The target, a UxaA family hydrolase from Variovorax or possibly one domain of it, had the sequence: MKRSIRLAAEDNVAIAFEEIVPDDWVECASIALRASSLVPFGHKIALVDIPKGQPVFRYGVPIGFTLSDVPSGAHVHSHNLCTYFLDHQ

The starting design, an 85-residue minibinder, had the sequence: SIIEKDFSIDELLIVLLALIKVSEEDESEYPYRGYALKLIYNKVKEEKLSEKEVIKKLKKISKKYNISKKILRIAIKEIKKKLKQ

Co-folded model of the target and the binder:
């Protein structure tokens, strides 16, 4: 079972602790879900279905909104997420 | 709010390295690693770990996950800064 971590209860995405490939079983605390896409180490995986235009939470704060419907187990990245902050340096 | 699960220091160090890697290599992200550093600080205090022990663990983890020397240097600098407060 592949590992991921969610740091706040409000988070609808987790951080992949290893490369995840489609059909992998992914663990996040007490949640087990099936990956639907490739998720690189350190990238986000959806823990639940996230309808188009809904916020994505990390650390319990909204980091952006979805550009399309994102199913549970899908890779969440720039192709389906618009972040509120473009420069964090 | 913070998940009540008690994270290991190793898990928190993996999170820190992953967040730095993603932000430095390929994309803009909301800057969350201050939050990961807070969790690391609290865990270090709880387990009474030295800075030297934390950096040793970080180096071991970075090798396991094939993390670049640039990313490791950033993580070491940020941990040292956080633990000095």
């Amino acid at each position: 079972m592949k590992r991921s971590i969610r740091l706040a209860a409000e988070d609808n995405v987790a951080i992949a602790f290893e490369e995840i490939v489609p059909d992998d079983w992914v663990e996040c605390a007490s949640i087990a879900l099936r990956a639907s896409s490739l998720v690189p180490f350190g990238h986000k995986i959806a823990l639940v279905d996230i309808p188009k235009g809904q916020p994505v939470f990390r650390y319990g704060v909204p980091i952006g909104f979805t550009l399309s419907d994102v199913p549970s187990g899908a890779h969440v990245h720039s192709h389906n997420l618009c972040t509120y902050f473009l420069d964090h340096q | 709010s913070i998940i009540e699960k008690d994270f290991s220091i190793d898990e928190l160090l993996i999170v820190l390295l992953a967040l730095i890697k993603v932000s430095e290599e390929d994309e803009s992200e909301y800057p969350y690693r201050g939050y990961a550093l807070k969790l690391i600080y609290n865990k270090v205090k709880e387990e009474k770990l030295s800075e030297k022990e934390v950096i040793k663990k970080l180096k071991k983890i970075s090798k396991k996950y094939n993390i670049s020397k640039k990313i490791l240097r950033i993580a070491i600098k940020e941990i040292k800064k956080k633990l000095k407060q």

The site spanned several strands and loops of the target. It offered nonpolar side chains, including I5, L7, I15, F17, F41, Y59, I63 and F85, alongside charged ones such as R6, E10, K44 and R58. In the starting complex, the binder's N-terminal loop lay against target I5 and L7 to A9, while its first helix covered target F17, F41 and Y59. The second helix added tyrosine packing and salt bridges to target K44 and R58.

All structures and effects on binding described here were computed, and none was tested experimentally. Each mutant was built on the best design up to that point, the incumbent, and compared with it.

E11A, in the binder's first helix, sharply decreased predicted affinity. The glutamate had only grazed target I5 and F17, and the alanine packed against F17. These contacts did not account for so large a loss, and the starting design remained the incumbent.

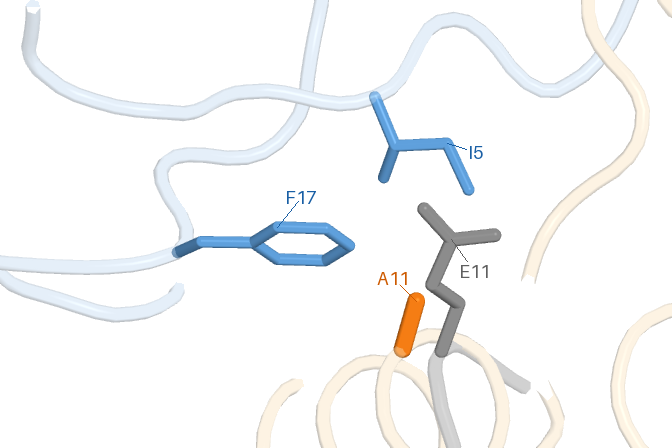
E11A near target I5 and F17, with the old side chain in gray, the new one in orange and target residues in blue. The close-ups each come from a single predicted structure, whose polar contacts are dashed; the text goes by what most predictions agree on, which may be fewer bonds.

S28H, in the second helix, left predicted affinity about unchanged and was not kept. The serine had brushed target T83, F85, D87 and H88, whereas the histidine brushed only Q89. Binder D26 gained a hydrogen bond to target H43, but neither side chain at position 28 was firmly engaged.

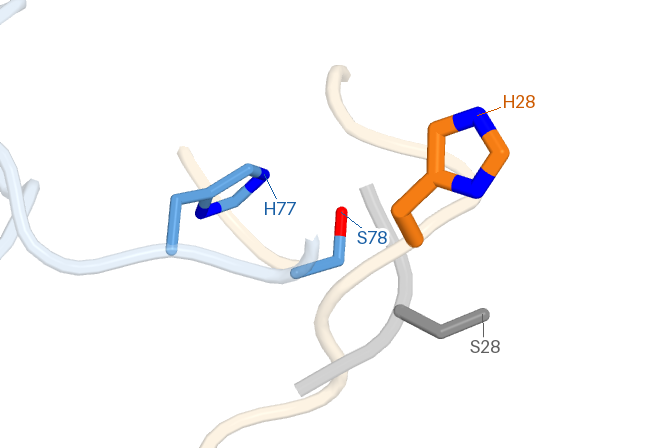
S28H with target H77 and S78, the old binder superimposed on the new pose.

The L19T mutant outperformed the starting design in silico and became the incumbent. Leucine, in the first helix, had packed on target Y59, while the smaller, polar threonine made only glancing contact with R58 and Y59. Elsewhere, binder V22, P31 and L39 gained packing on target H43, F85 and Y59, respectively, although binder Y32 lost its contact with Y59. A shorter side chain may have let the surrounding helices settle more closely onto the target.

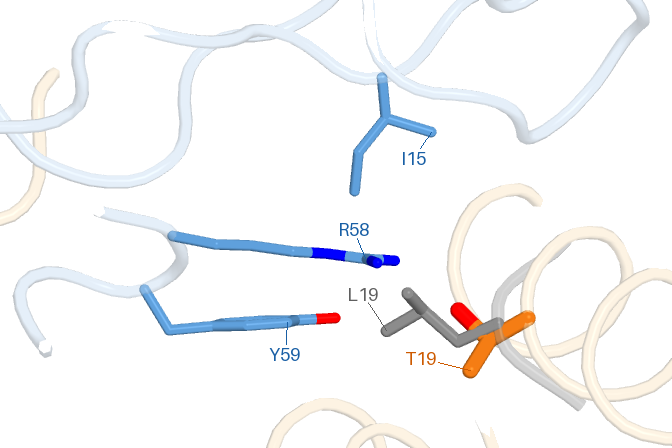
L19T beside target I15, R58 and Y59.

A18Q was expected to hurt binding severely and was discarded. The alanine had sat against target F41 from the first helix, and with glutamine the complex could no longer be modeled with confidence. A plausible reading was that this close approach left no room for a long, polar side chain.

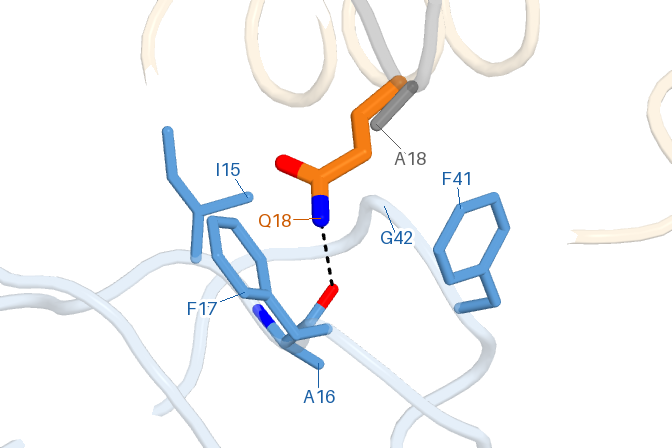
A18Q among target I15, A16, F17, F41 and G42.

With F7M, in the N-terminal loop, the binder performed much like the incumbent in silico, so phenylalanine stayed. Methionine preserved the packing on target I5 and L7, suggesting that this aliphatic patch did not require an aromatic partner. Binder E4 gained contacts with target L7 and A8, and binder Y32 returned to target Y59, while binder D26 lost a hydrogen bond to target H77.

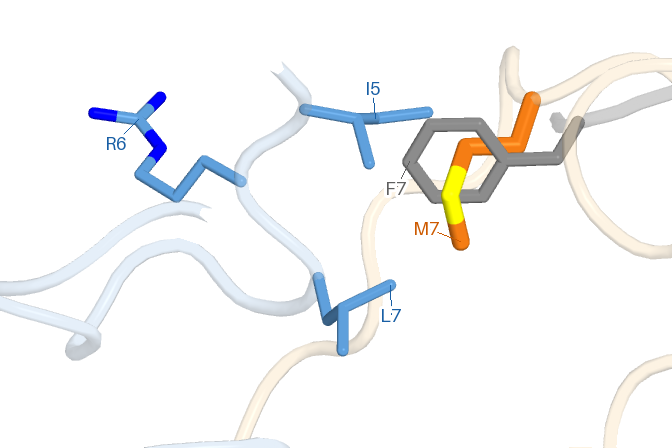
F7M against target I5, R6 and L7.

Predicted affinity fell steeply with I14Y, which was rejected. Both isoleucine and tyrosine packed on target F17 from the first helix. However, binder Y65 lost its packing on target F41, even as binder Y32 regained target Y59. The bulkier ring may have crowded the space around the two target phenylalanines and displaced a neighboring contact.

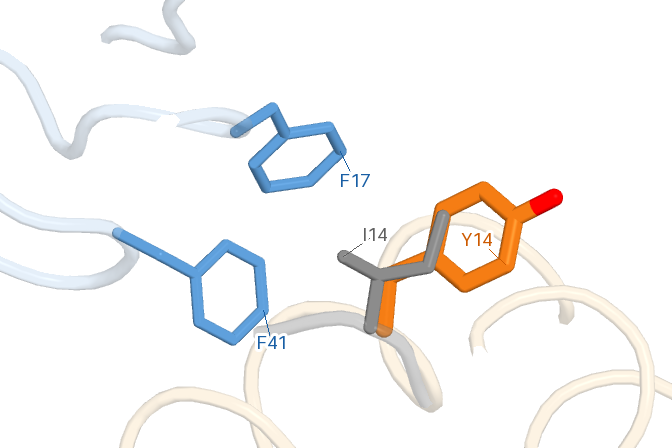
I14Y next to target F17 and F41.

The V15K mutant underperformed the incumbent in silico by a wide margin. Valine, also in the first helix, had packed on target F17, whereas the lysine mutant yielded no reliable binding geometry. Burying a long, charged side chain in this nonpolar area would probably have been costly, and valine was retained.

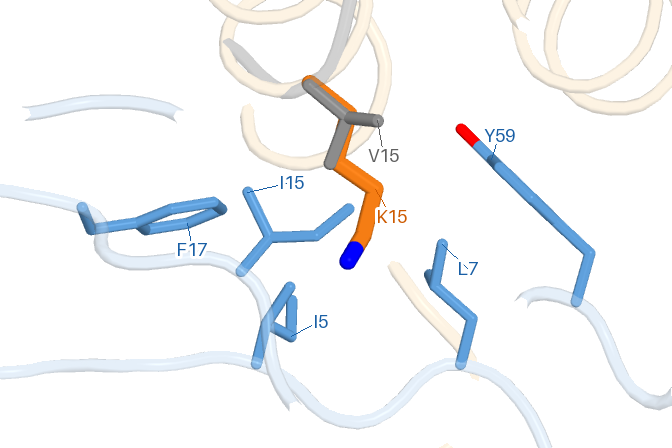
V15K with target I5, L7, I15, F17 and Y59, the mutant superimposed on the earlier design's pose.

At the same position, V15A decreased predicted affinity and was set aside. Where valine had rested firmly on target F17, alanine only skimmed L7, I15, F17 and Y59. Binder T19 gained a hydrogen bond to target Y59, and binder D26 lost one to target H77. A lone methyl group appeared too small to fill the hydrophobic space.

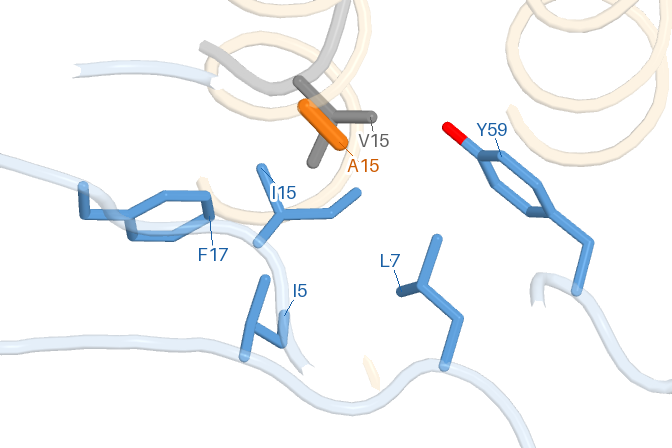
V15A surrounded by target I5, L7, I15, F17 and Y59.

F7I increased predicted affinity, making L19T+F7I the incumbent. Isoleucine packed on target I5 and L7 as phenylalanine had, and binder E4 gained packing on target L7 and A8. Methionine had produced those same E4 contacts without a benefit, so they could not alone explain the gain. The compact, branched isoleucine may have fitted the patch better or steadied the loop.

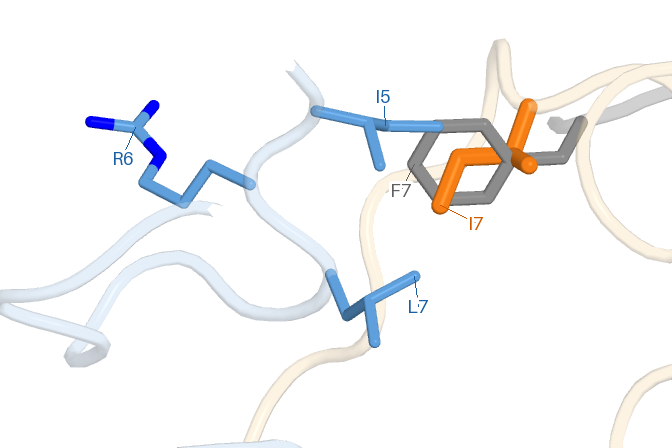
F7I against target I5, R6 and L7.

Changing the N-terminal residue through S1E was expected to hurt binding, and the substitution was dropped. Serine had packed on target G60, whereas glutamate placed a negative charge near target E10. Binder I2 lost its backbone hydrogen bond to E10, and binder E4 lost both its packing on target R6 and its main-chain hydrogen bond with target L7. Repulsion at the tip probably loosened the adjoining loop.

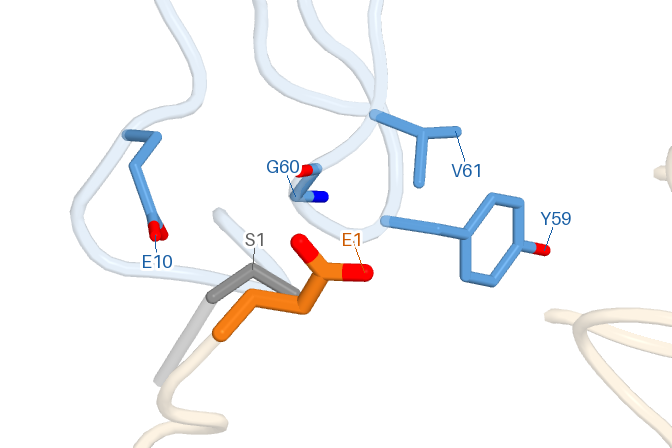
S1E near target E10, Y59, G60 and V61.

I67M made no appreciable difference to predicted affinity, and the incumbent stood. Both residues packed on target F41 from the loop after the third helix. This contact seemed to accept either a branched or a flexible hydrophobic side chain of similar size.

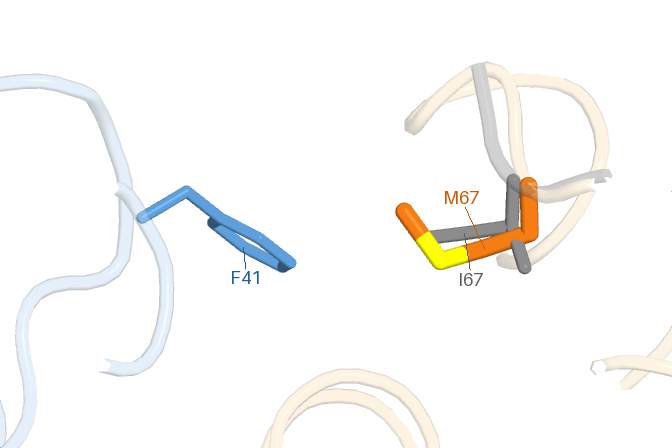
I67M beside target F41.

The E29L mutant underperformed in silico and was not adopted. From the second helix, glutamate had formed salt bridges with target K44 and R58, while leucine found no stable partner. Binder T19 gained a hydrogen bond to target R58, but binder I2, V22 and Y32 lost contacts with target E10, H43 and R58, respectively. The loss was consistent with two basic residues favoring an acidic partner.

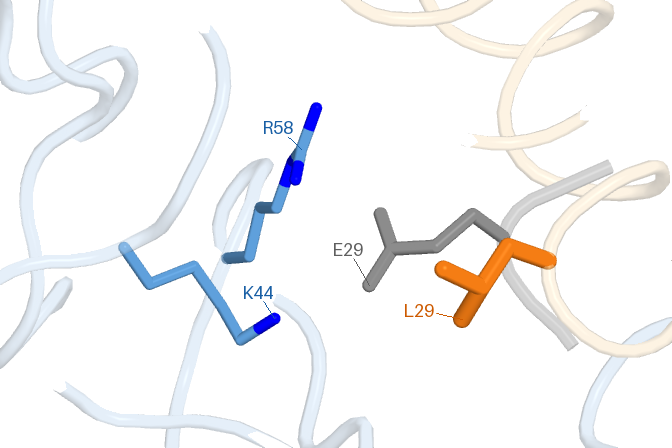
E29L facing target K44 and R58.

Predicted affinity decreased with T19I, so threonine was kept. Isoleucine turned threonine's light contact with target R58 and Y59 into packing on Y59, and binder V15 and Y30 gained packing on target I15 and F85. In exchange, binder E29 lost its salt bridge to target R58, binder S1 left target G60, and binder P31 left target F85. Both leucine and isoleucine had thus fared worse than threonine, suggesting that hydrophobic bulk here came at the expense of the wider fit.

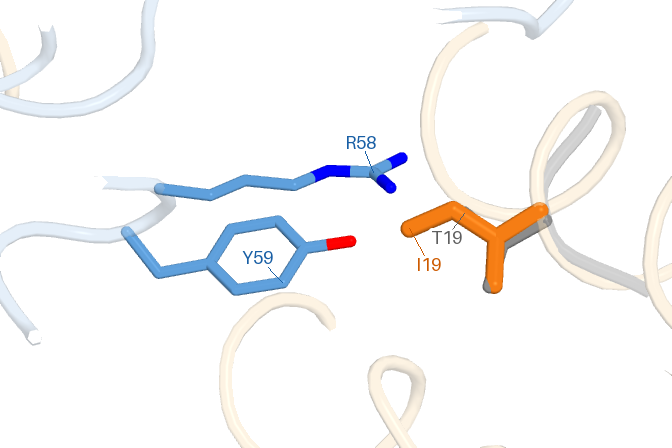
T19I beside target R58 and Y59.

K21V, in the first helix, was expected neither to help nor to hurt, and was not carried forward. Lysine had packed on target F41, which the shorter valine scarcely reached, and binder I14 also lost its contact with that ring. Neither the lysine's charge nor its reach appeared essential.

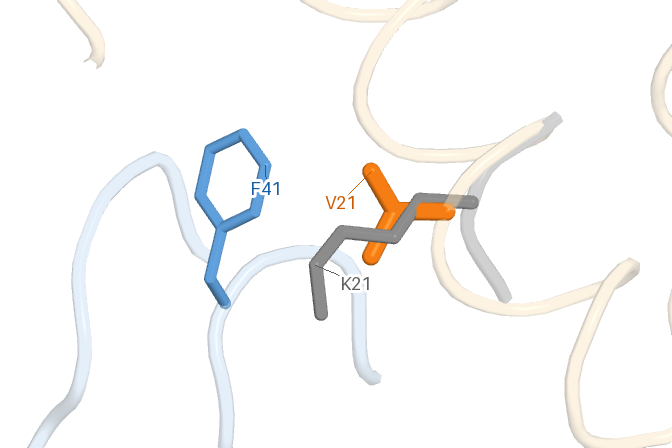
K21V next to target F41.

The E11S mutant roughly matched the incumbent in silico without replacing it. Glutamate by then packed on target I5 and F17, and serine kept only the F17 contact. The negative charge therefore seemed dispensable in this design. The contrast with E11A might have reflected a preference for polarity, but alanine had been tested before L19T+F7I, and the contacts did not resolve the difference.

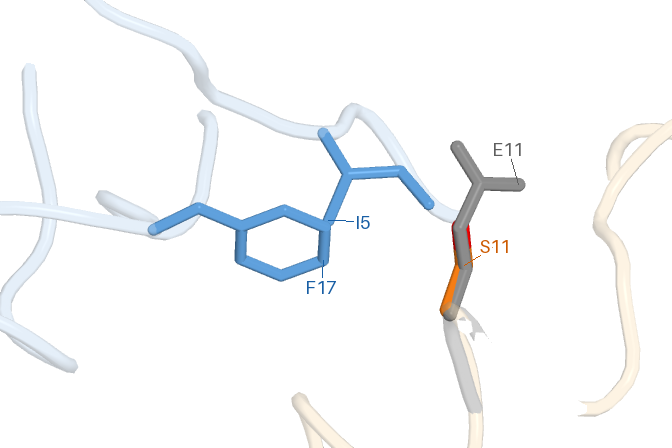
E11S near target I5 and F17.

Predicted affinity held steady with I2K, and isoleucine remained in the N-terminal loop. Lysine preserved the main-chain hydrogen bond with target A9, while packing on target E10 replaced the backbone hydrogen bond to that residue. No salt bridge formed despite the opposite charges, and the position appeared to contribute mainly through its backbone.

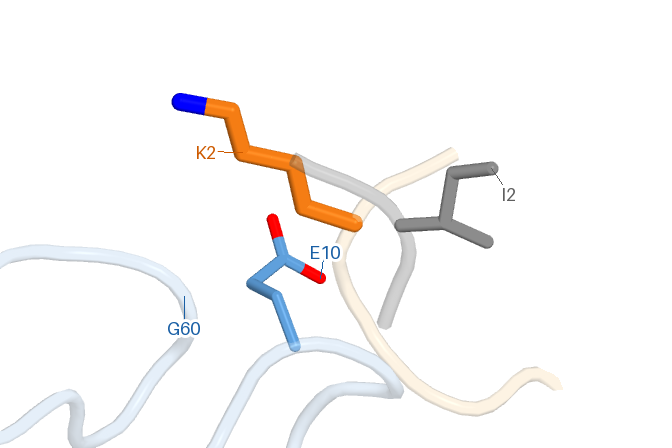
I2K with target E10 and G60.

V15A, now made on the L19T+F7I incumbent, greatly decreased predicted affinity and was rejected. Valine had packed on target L7 and F17, but alanine reached only L7. Binder T19 and A36 gained contacts with target Y59, yet binder I2 and E4 lost their main-chain hydrogen bonds to target A9 and L7, and E4 also lost its packing on L7. Valine may have helped hold the N-terminal loop in position, which would explain the heavier penalty in this design.

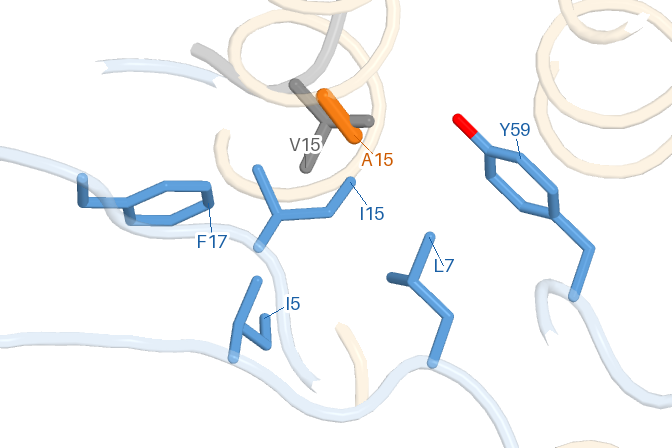
V15A in the L19T+F7I design, with target I5, L7, I15, F17 and Y59.

The best design overall was L19T+F7I, which far outperformed the starting design in silico and had a confidently modeled interface. Its sequence was: SIIEKDISIDELLIVLLATIKVSEEDESEYPYRGYALKLIYNKVKEEKLSEKEVIKKLKKISKKYNISKKILRIAIKEIKKKLKQ

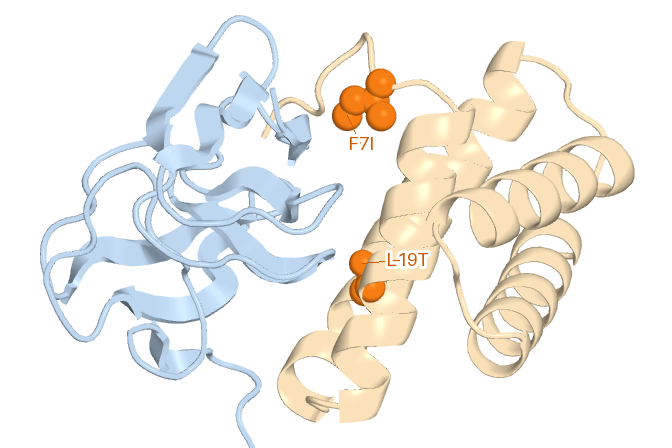
The final complex, with the target in pale blue, the binder in pale orange and the side chains that differ from the start as orange spheres.

Taken together, the predictions favored a closely fitted hydrophobic face on the binder's first helix, with I14 and V15 against target F17 and the small A18 against target F41. Extra bulk at binder position 14, a long polar residue at 18, and either lysine or alanine at 15 were best avoided. At position 19, beside target R58 and Y59, the smaller, polar threonine was preferred to larger aliphatic residues, even though it made less direct contact.

Around this core, the models favored isoleucine at binder position 7 for target I5 and L7, an N-terminal loop able to pair its backbone with target L7 and A9, and no acidic residue at position 1 near target E10. They also favored an acidic side chain at binder position 29 for target K44 and R58. Binder Y32, Y35 and Y65 supplied further packing, although they were never varied. Binder positions 2, 21, 28 and 67 tolerated the substitutions tried, while position 11 appeared safest with a polar side chain.